# Designing a nanobody against a tRNA synthetase RNA-binding protein

The target is a tRNA synthetase RNA-binding protein from Alphaproteobacteria.

Target sequence: MDRQRIDKWLWHARIVRTRTSAAELVAKGHVRINGARVVAPGHAVKQGDVLTIALDSRIRVWKVADFAERRGDATAARMLYVELPQ

Starting nanobody, numbered sequentially along the chain: DVQLVESGGGLVQAGGSLRLSCAASGFTFSKYGMYWGRQAPGKGREWVSGIDSGGSSTYYASSVKGRFTISRDNAKNTLYLQMNNLKPEDTALYYCATTLDDSYYPAGLKWYWGQGTQVTVSS

Folding the sequences together gives this model.
């Protein structure tokens, strides 16, 4: 697996509780991929993409590190990204 | 003060094995998940493996799955990485890491990293 829908990936990474919340976060323009705002929840992310995620009055800059076939626990989720300095 | 001290790195021929250790202190080791990451020269950091607080759930990057085994000994506050069938592309500085956060929806995590131990795999 070398890419995944951004809404599914955000849900697997556990930044939001539900896949619907992940899709809403994207649709509202709160996510950028490599600096470009995306609004399509089905937009694909690739390993190495740098996401800028605005949530809960914070900005998170995460590099996509991996993909999972299913949503795992918190340990698995943290391995899907590398947090970059803000 | 959280301290993570890696050891067991070295020079090894391709196909060989190494066992890395990470001695942890300054926190309740058994309460938190632990991780191995690595950084090759000229590359960004990447995750290698993760293990939950109890040791029952383990996770691996696809590039190491089937070759590396993560384990922990909560009585000794020590994390391990058994690396088998090593390849030149495994050459990197290997780090253990933790967040000291067991929440289900962690955002904005602080990461604590060890200094790393060098693994060099010759062809």
């Amino acid at each position: 697996m070398d890419r995944q829908r951004i809404d599914k990936w955000l849900w697997h990474a556990r930044i939001v509780r539900t896949r619907t919340s992940a899709a809403e976060l994207v649709a509202k323009g709160h996510v950028r991929i490599n600096g470009a705002r995306v609004v399509a929840p089905g937009h694909a992310v690739k390993q190495g993409d740098v996401l800028t995620i605005a949530l809960d009055s914070r900005i998170r800059v995460w590099k996509v590190a991996d993909f999972a076939e299913r949503r795992g626990d918190a340990t698995a989720a943290r391995m899907l990204y590398v947090e970059l300095p803000q | 003060d959280v301290q993570l001290v890696e050891s067991g790195g070295g020079l090894v021929q391709a196909g060989g094995s190494l066992r890395l250790s990470c001695a942890a202190s300054g926190f309740t080791f058994s309460k938190y998940g632990m991780y191995w990451g690595r950084q090759a020269p000229g590359k960004g950091r990447e995750w290698v493996s993760g293990i939950d607080s109890g040791g029952s759930s383990t996770y691996y990057a696809s590039s190491v799955k089937g070759r590396f085994t993560i384990s922990r000994d909560n009585a000794k506050n020590t994390l391990y990485l058994q690396m088998n069938n090593l390849k030149p592309e495994d050459t990197a500085l290997y780090y253990c890491a933790t967040t000291l956060d067991d929440s289900y929806y962690p955002a904005g995590l602080k990461w604590y990293w060890g200094q790393g131990t060098q693994v060099t795999v010759s062809s």

All structures and binding effects described here come from computation rather than measurement.

## Trial 1: Tyr35His

The binder's Tyr35, in CDR1, becomes histidine. The tyrosine rests against the target's helical residues Thr75, Arg78 and Met79, and forms a hydrogen bond with Arg78.

Predicted affinity falls sharply, and the starting design remains the running best. The variant cannot be placed reliably on the target, so its contacts are unknown. Histidine is aromatic but smaller and more polar than tyrosine, and probably covers this face of the helix poorly.

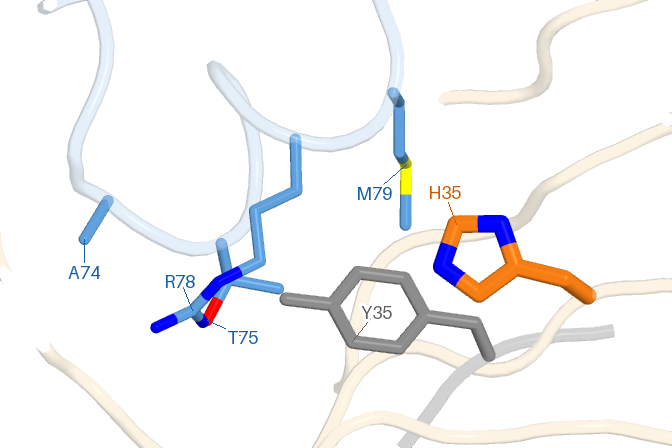
Tyr35His, with the old side chain in gray, the new one in orange, and target residues Ala74, Thr75, Arg78 and Met79 in blue. Dashes in these pictures mark polar contacts in a single prediction; the text goes by what most predictions agree on, which may be fewer bonds.

## Trial 2: Tyr104Gly

Glycine replaces the binder's Tyr104, a CDR3 residue that lies against Arg14 in a target loop and hydrogen-bonds to it.

The change is expected to help, and it enters the running best. Gly104 only grazes target Arg14, Ala74 and Arg78. Nearby, the binder's Pro106 leaves target Arg78 and settles against Ile15 and Trp62. Removing a bulky ring and freeing the backbone may let CDR3 find a better fit, one worth more than the tyrosine's own contacts.

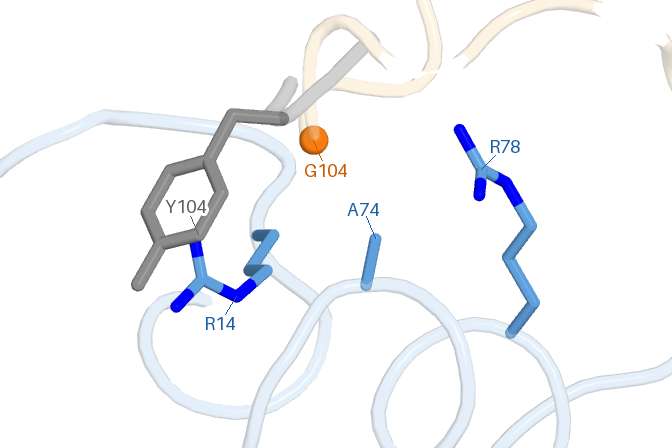
Tyr104Gly, shown with target residues Arg14, Ala74 and Arg78.

## Trial 3: Ser57Lys

In CDR2, the binder's Ser57 changes to lysine. The serine makes only glancing contact with Asp73, in a target loop.

Predicted affinity holds about level, and the running best keeps serine. Lysine also does little more than brush Asp73. Opposite charges can pair, but no salt bridge appears here, perhaps because the long, flexible side chain stays mostly in water.

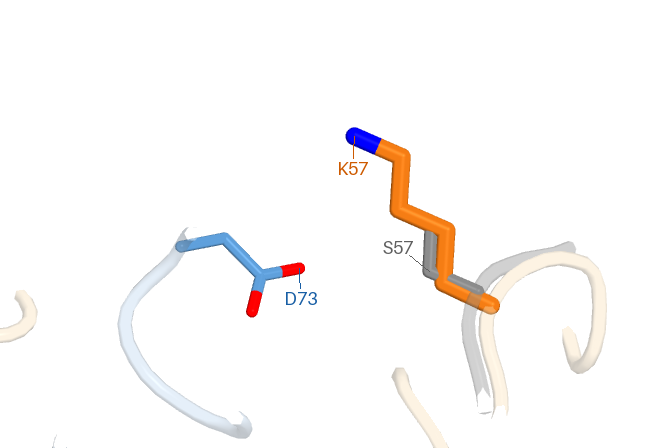
Ser57Lys, shown with target residue Asp73.

## Trial 4: Tyr35His

Histidine is tried at binder position 35 in the design that now carries Gly104. Here Tyr35 sits against target Thr75, Arg78 and Met79 without its earlier hydrogen bond.

The change is expected to hurt badly and is not kept. Once more, no dependable binding arrangement emerges. Since tyrosine is preferred even without the hydrogen bond, its value probably lies mainly in the packing of its ring.

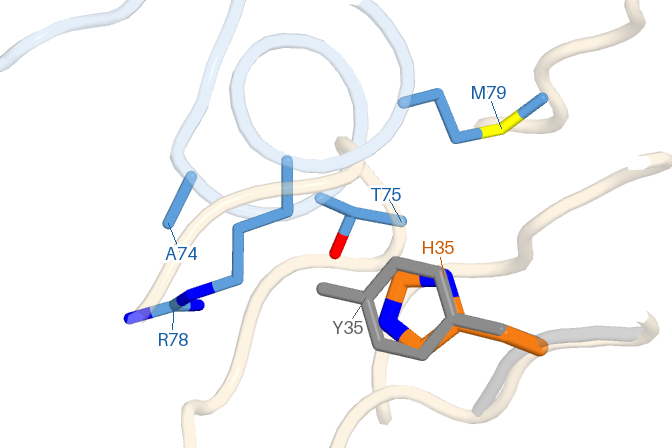
Tyr35His, overlaid on the earlier design's pose, with target residues Ala74, Thr75, Arg78 and Met79.

## Trial 5: Gly50Leu

Leucine takes the place of the binder's Gly50, a CDR2 residue in faint contact with Thr75 and Met79 on the target helix.

There is a large fall in predicted affinity, so glycine stays. The modelled complex is too uncertain to show what leucine touches. A plausible explanation is that the helix passes so close to the binder that a branched side chain has no room.

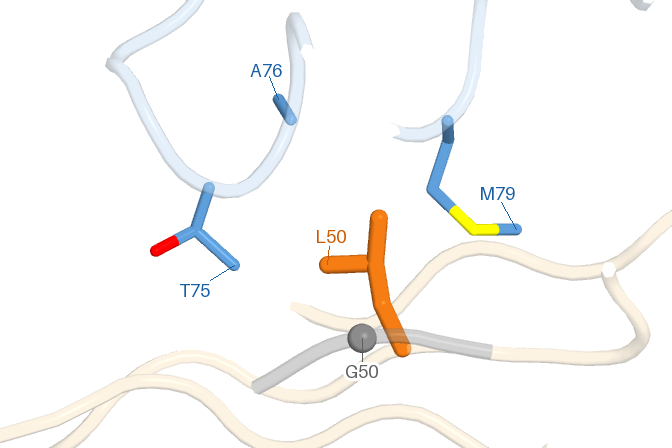
Gly50Leu, shown with target residues Thr75, Ala76 and Met79.

## Trial 6: Gly50Tyr

The same binder glycine, which just reaches target Thr75 and Met79, now becomes tyrosine.

Predicted affinity falls steeply, leaving the running best as it was. This variant also lacks a trustworthy placement. A flat ring fares like a branched aliphatic chain, which points to bulk as the shared problem. Light contact at a glycine need not mean that there is a cavity to fill.

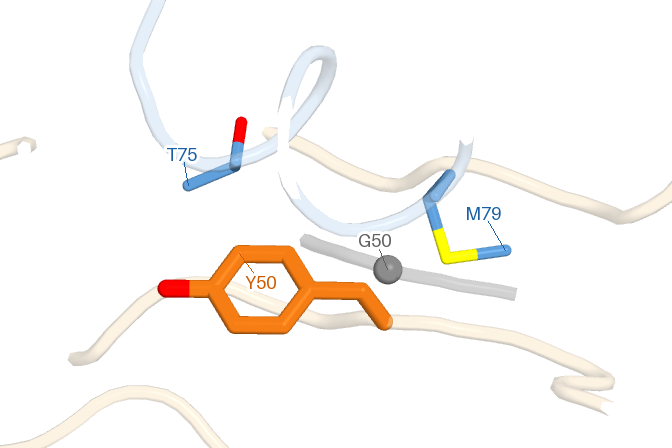
Gly50Tyr, shown with target residues Thr75 and Met79.

## Trial 7: Trp111Met

The binder's Trp111, in CDR3, changes to methionine. The tryptophan leans on target Arg78.

Predicted affinity rises, and Met111 joins Gly104 in the running best. Methionine keeps the contact with Arg78 while the rest of CDR3 adjusts. The backbone of binder Gly104 gains a hydrogen bond to target Arg14, binder Pro106 moves from target Ile15 and Trp62 to Ala74, and binder Ala107 takes up Ile15. The backbone of binder Asp101 loses its hydrogen bond to Arg78. A slimmer, flexible side chain may fit the arginine while allowing the loop to seat better.

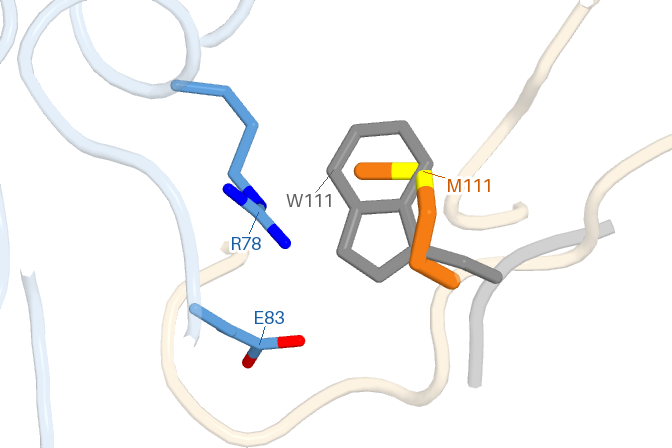
Trp111Met, shown with target residues Arg78 and Glu83.

## Trial 8: Tyr35Gln

Glutamine replaces the binder's Tyr35, which still covers target Thr75, Arg78 and Met79.

This change is expected to hurt greatly, and tyrosine is retained. Gln35 makes only marginal contact with Arg78. Elsewhere, binder Thr99 comes away from target Arg78, and the backbone of binder Gly108 loses a hydrogen bond to target Arg58. A flexible polar amide seems unable to replace the broad ring, and the disturbance appears to spread into CDR3.

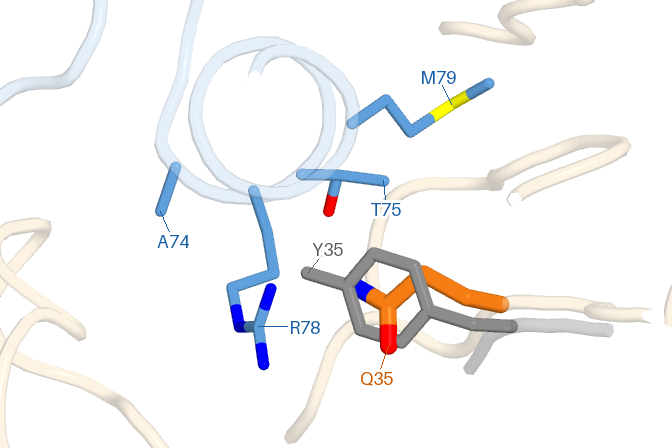
Tyr35Gln, shown with target residues Ala74, Thr75, Arg78 and Met79.

## Trial 9: Tyr35His

The binder's Tyr35 becomes histidine, this time alongside both Gly104 and Met111. The tyrosine's target partners remain Thr75, Arg78 and Met79.

Predicted affinity falls far below that of the running best, which stands. No reliable pose is found for the variant. The changes in CDR3 have apparently not eased the binder's dependence on this tyrosine.

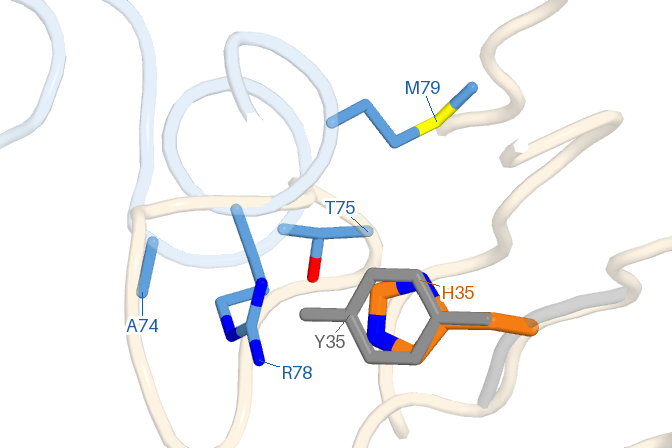
Tyr35His, superimposed on the earlier design's pose, with target residues Ala74, Thr75, Arg78 and Met79.

## Trial 10: Tyr105Phe

Changing the binder's Tyr105 to phenylalanine removes a hydroxyl group from CDR3. The tyrosine lies against the target's loop residues Arg14 and Arg17.

The change is expected to hurt and is set aside. Phe105 keeps both arginine contacts and adds target Val16, so the contacts alone do not explain the loss. The hydroxyl may simply suit these charged surroundings better than a bare ring does.

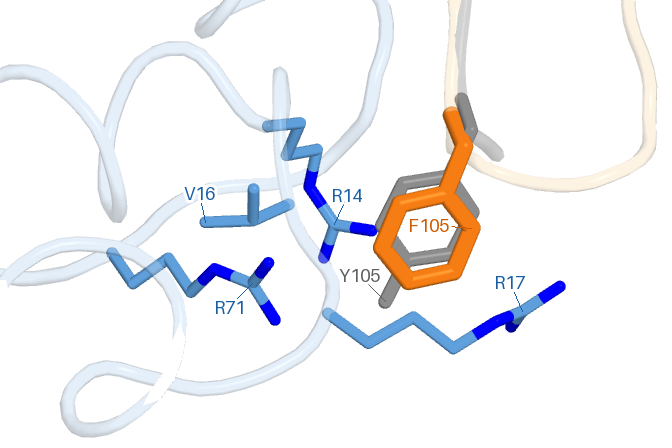
Tyr105Phe, shown with target residues Arg14, Val16, Arg17 and Arg71.

## Trial 11: Thr99Ile

Isoleucine replaces the binder's Thr99, a CDR3 residue that rests against target Arg78.

The result is a steep fall in predicted affinity, and threonine stays. Ile99 still meets Arg78, but binder Gly104 loses its backbone hydrogen bond to target Arg14. Binder Pro106 and Ala107 also part from target Ala74 and Trp62, respectively. The larger, nonpolar side chain may displace the loop, preserving its own contact at the expense of others.

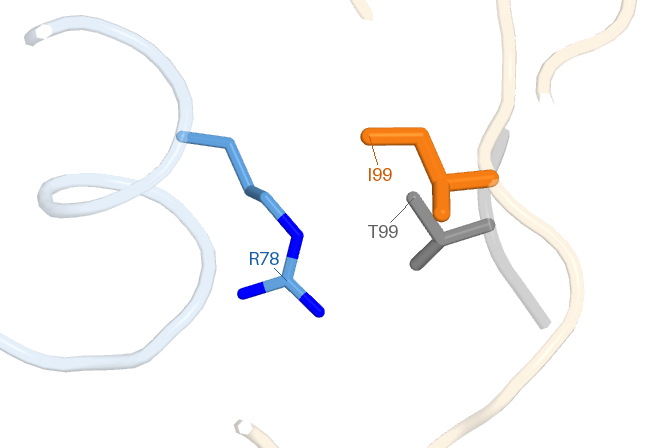
Thr99Ile, shown with target residue Arg78.

## Trial 12: Ile51Phe

The binder's Ile51, in CDR2, becomes phenylalanine. The isoleucine scarcely reaches target Thr75.

Predicted affinity is essentially unchanged, so the running best keeps isoleucine. Phe51 has the same slight contact with Thr75. Unlike its neighbor at position 50, this site accepts a ring, probably because its side chain points largely away from the interface.

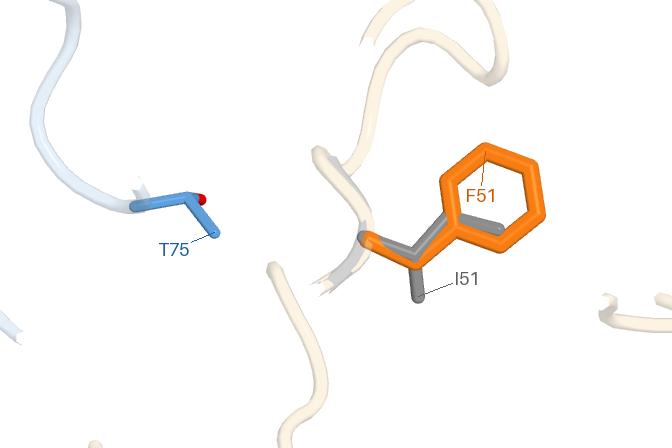
Ile51Phe, shown with target residue Thr75.

## Trial 13: Gly108Leu

In CDR3, the binder's Gly108 changes to leucine. The glycine's backbone forms a hydrogen bond with target Arg58.

This change is expected to help, and the running best now carries Gly104, Leu108 and Met111. In place of the hydrogen bond, Leu108 nestles against Leu55 on a target strand. The binder's framework residue Trp47 gains contact with target Val82, while binder Thr99 loses contact with target Arg78. Burying nonpolar surface between the leucines is the likely benefit.

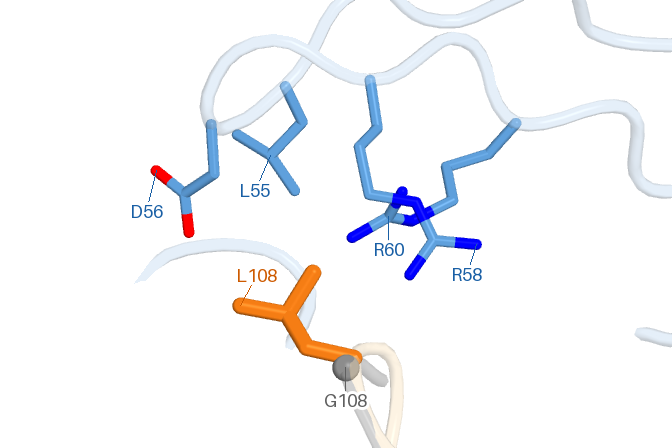
Gly108Leu, shown with target residues Leu55, Asp56, Arg58 and Arg60.

## Trial 14: Tyr35Val

Valine is substituted for the binder's Tyr35, whose side chain spans target Thr75, Arg78 and Met79.

Predicted affinity falls heavily, and the change is dropped. Val35 only skims Thr75 and Met79. Binder Trp47 picks up target Arg78, but binder Leu108 separates from target Leu55. Together with histidine and glutamine, valine suggests that this site needs the reach and area of a large ring, and that hydrophobic character alone is insufficient.

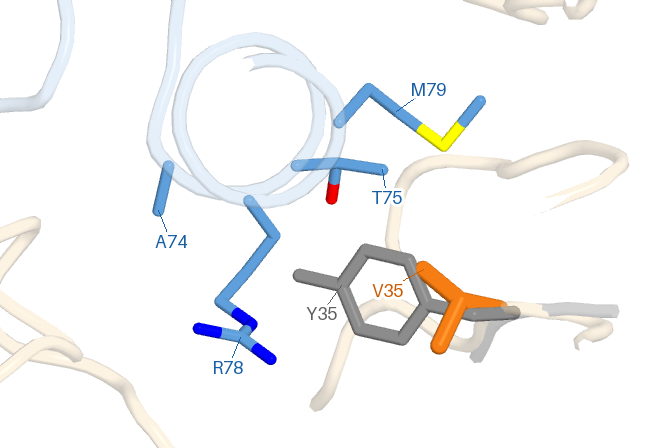
Tyr35Val, shown with target residues Ala74, Thr75, Arg78 and Met79.

## Trial 15: Met111Tyr

The binder's Met111, which lies against target Arg78, becomes tyrosine.

The change is expected to hurt severely, so methionine remains. Tyr111 both contacts Arg78 and hydrogen-bonds to it, and the backbone of binder Ala107 gains a hydrogen bond to target Arg60. However, binder Tyr35 loses contact with target Met79. Methionine has now outperformed both tryptophan and tyrosine, suggesting that a rigid ring here disturbs the neighboring fit in a way that added hydrogen bonds do not repay.

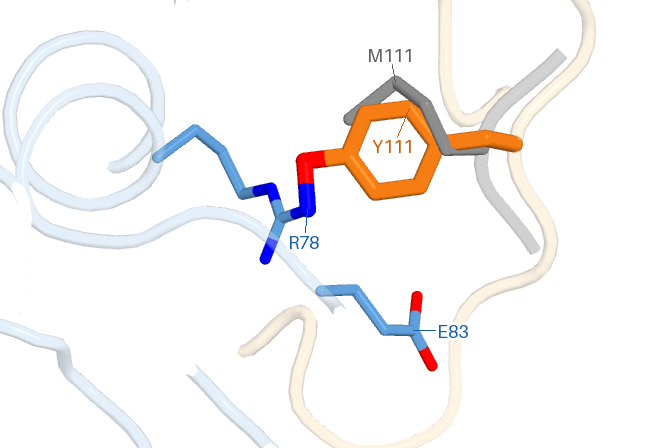
Met111Tyr, shown with target residues Arg78 and Glu83.

## Trial 16: Asp101Phe

Phenylalanine replaces the binder's Asp101, a CDR3 residue that lightly brushes target Ala74.

Predicted affinity falls by a wide margin, and the running best is unchanged. Phe101 finds no lasting partner on the target. Binder Pro106 gains contact with target Arg14, but binder Tyr105 loses a hydrogen bond to target Arg71, and binder Leu108 leaves target Leu55. The aspartate may support the shape of CDR3 despite its small direct role.

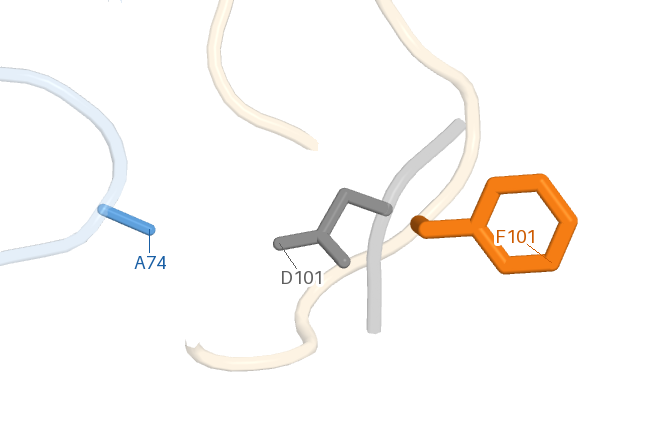
Asp101Phe, shown with target residue Ala74.

## Trial 17: Tyr105Asn

The binder's Tyr105 changes to asparagine. In the running best, the tyrosine rests on target Arg14 and Arg17 and hydrogen-bonds to Arg71.

A large fall in predicted affinity follows, and tyrosine is kept. Asn105 retains only a trace of contact with Arg14. Binder Pro106 loses target Ala74 and Arg78, and binder Trp47 loses target Val82. Given the milder loss with phenylalanine, the ring probably provides the main support, with the hydroxyl adding to it.

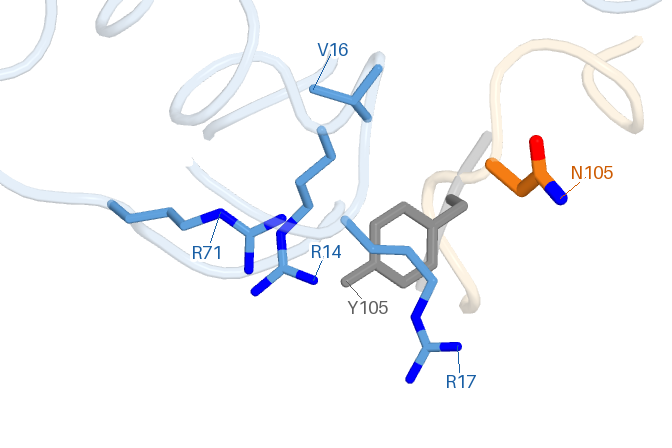
Tyr105Asn, shown with target residues Arg14, Val16, Arg17 and Arg71.

## The final design

The best design overall combines Tyr104Gly, Gly108Leu and Trp111Met, all in CDR3. Its predicted affinity is far above that of the starting nanobody, and its interface is modelled with confidence.

Final sequence: DVQLVESGGGLVQAGGSLRLSCAASGFTFSKYGMYWGRQAPGKGREWVSGIDSGGSSTYYASSVKGRFTISRDNAKNTLYLQMNNLKPEDTALYYCATTLDDSGYPALLKMYWGQGTQVTVSS

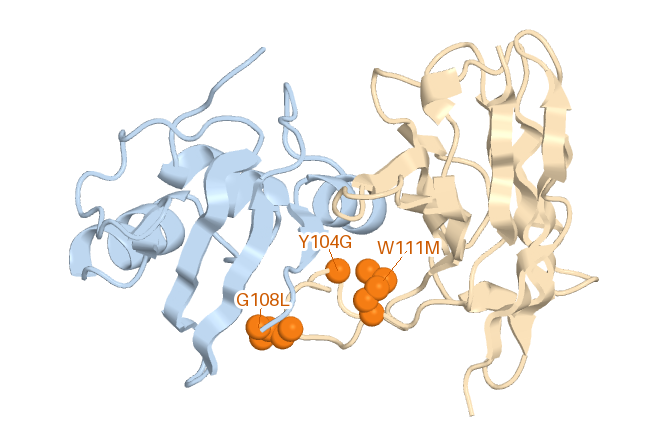
The whole final complex, with the target in pale blue, the binder in pale orange, and side chains that differ from the start as orange spheres.

## What this target wants from a binder

The predictions favor broad aromatic coverage of the target helix bearing Thr75, Arg78 and Met79, with binder Tyr35 the clearest requirement. Binder Trp47 contacts target Met79 and Val82 and hydrogen-bonds to the backbone of Arg78 and Tyr81. Binder Tyr59 lies along the same helix and hydrogen-bonds to target Asp73. Neither Trp47 nor Tyr59 is varied, so their importance is inferred from contacts alone.

In the binder's CDR3, the predictions favor glycine at 104, whose backbone bonds to target Arg14, and tyrosine at 105, among target Arg14, Arg17 and Arg71. They also favor nonpolar leucine at 108 against target Leu55 and flexible methionine at 111 against target Arg78. Binder Pro106 and Ala107, also unvaried, add compact packing between these positions.

The changes to avoid, by these predictions, are smaller side chains at binder positions 35 and 105, bulk at 50, a ring at 111, and larger nonpolar residues at 99 and 101. Lysine at 57 and phenylalanine at 51 make little difference. Throughout, a new contact is best judged together with what happens to the rest of the interface.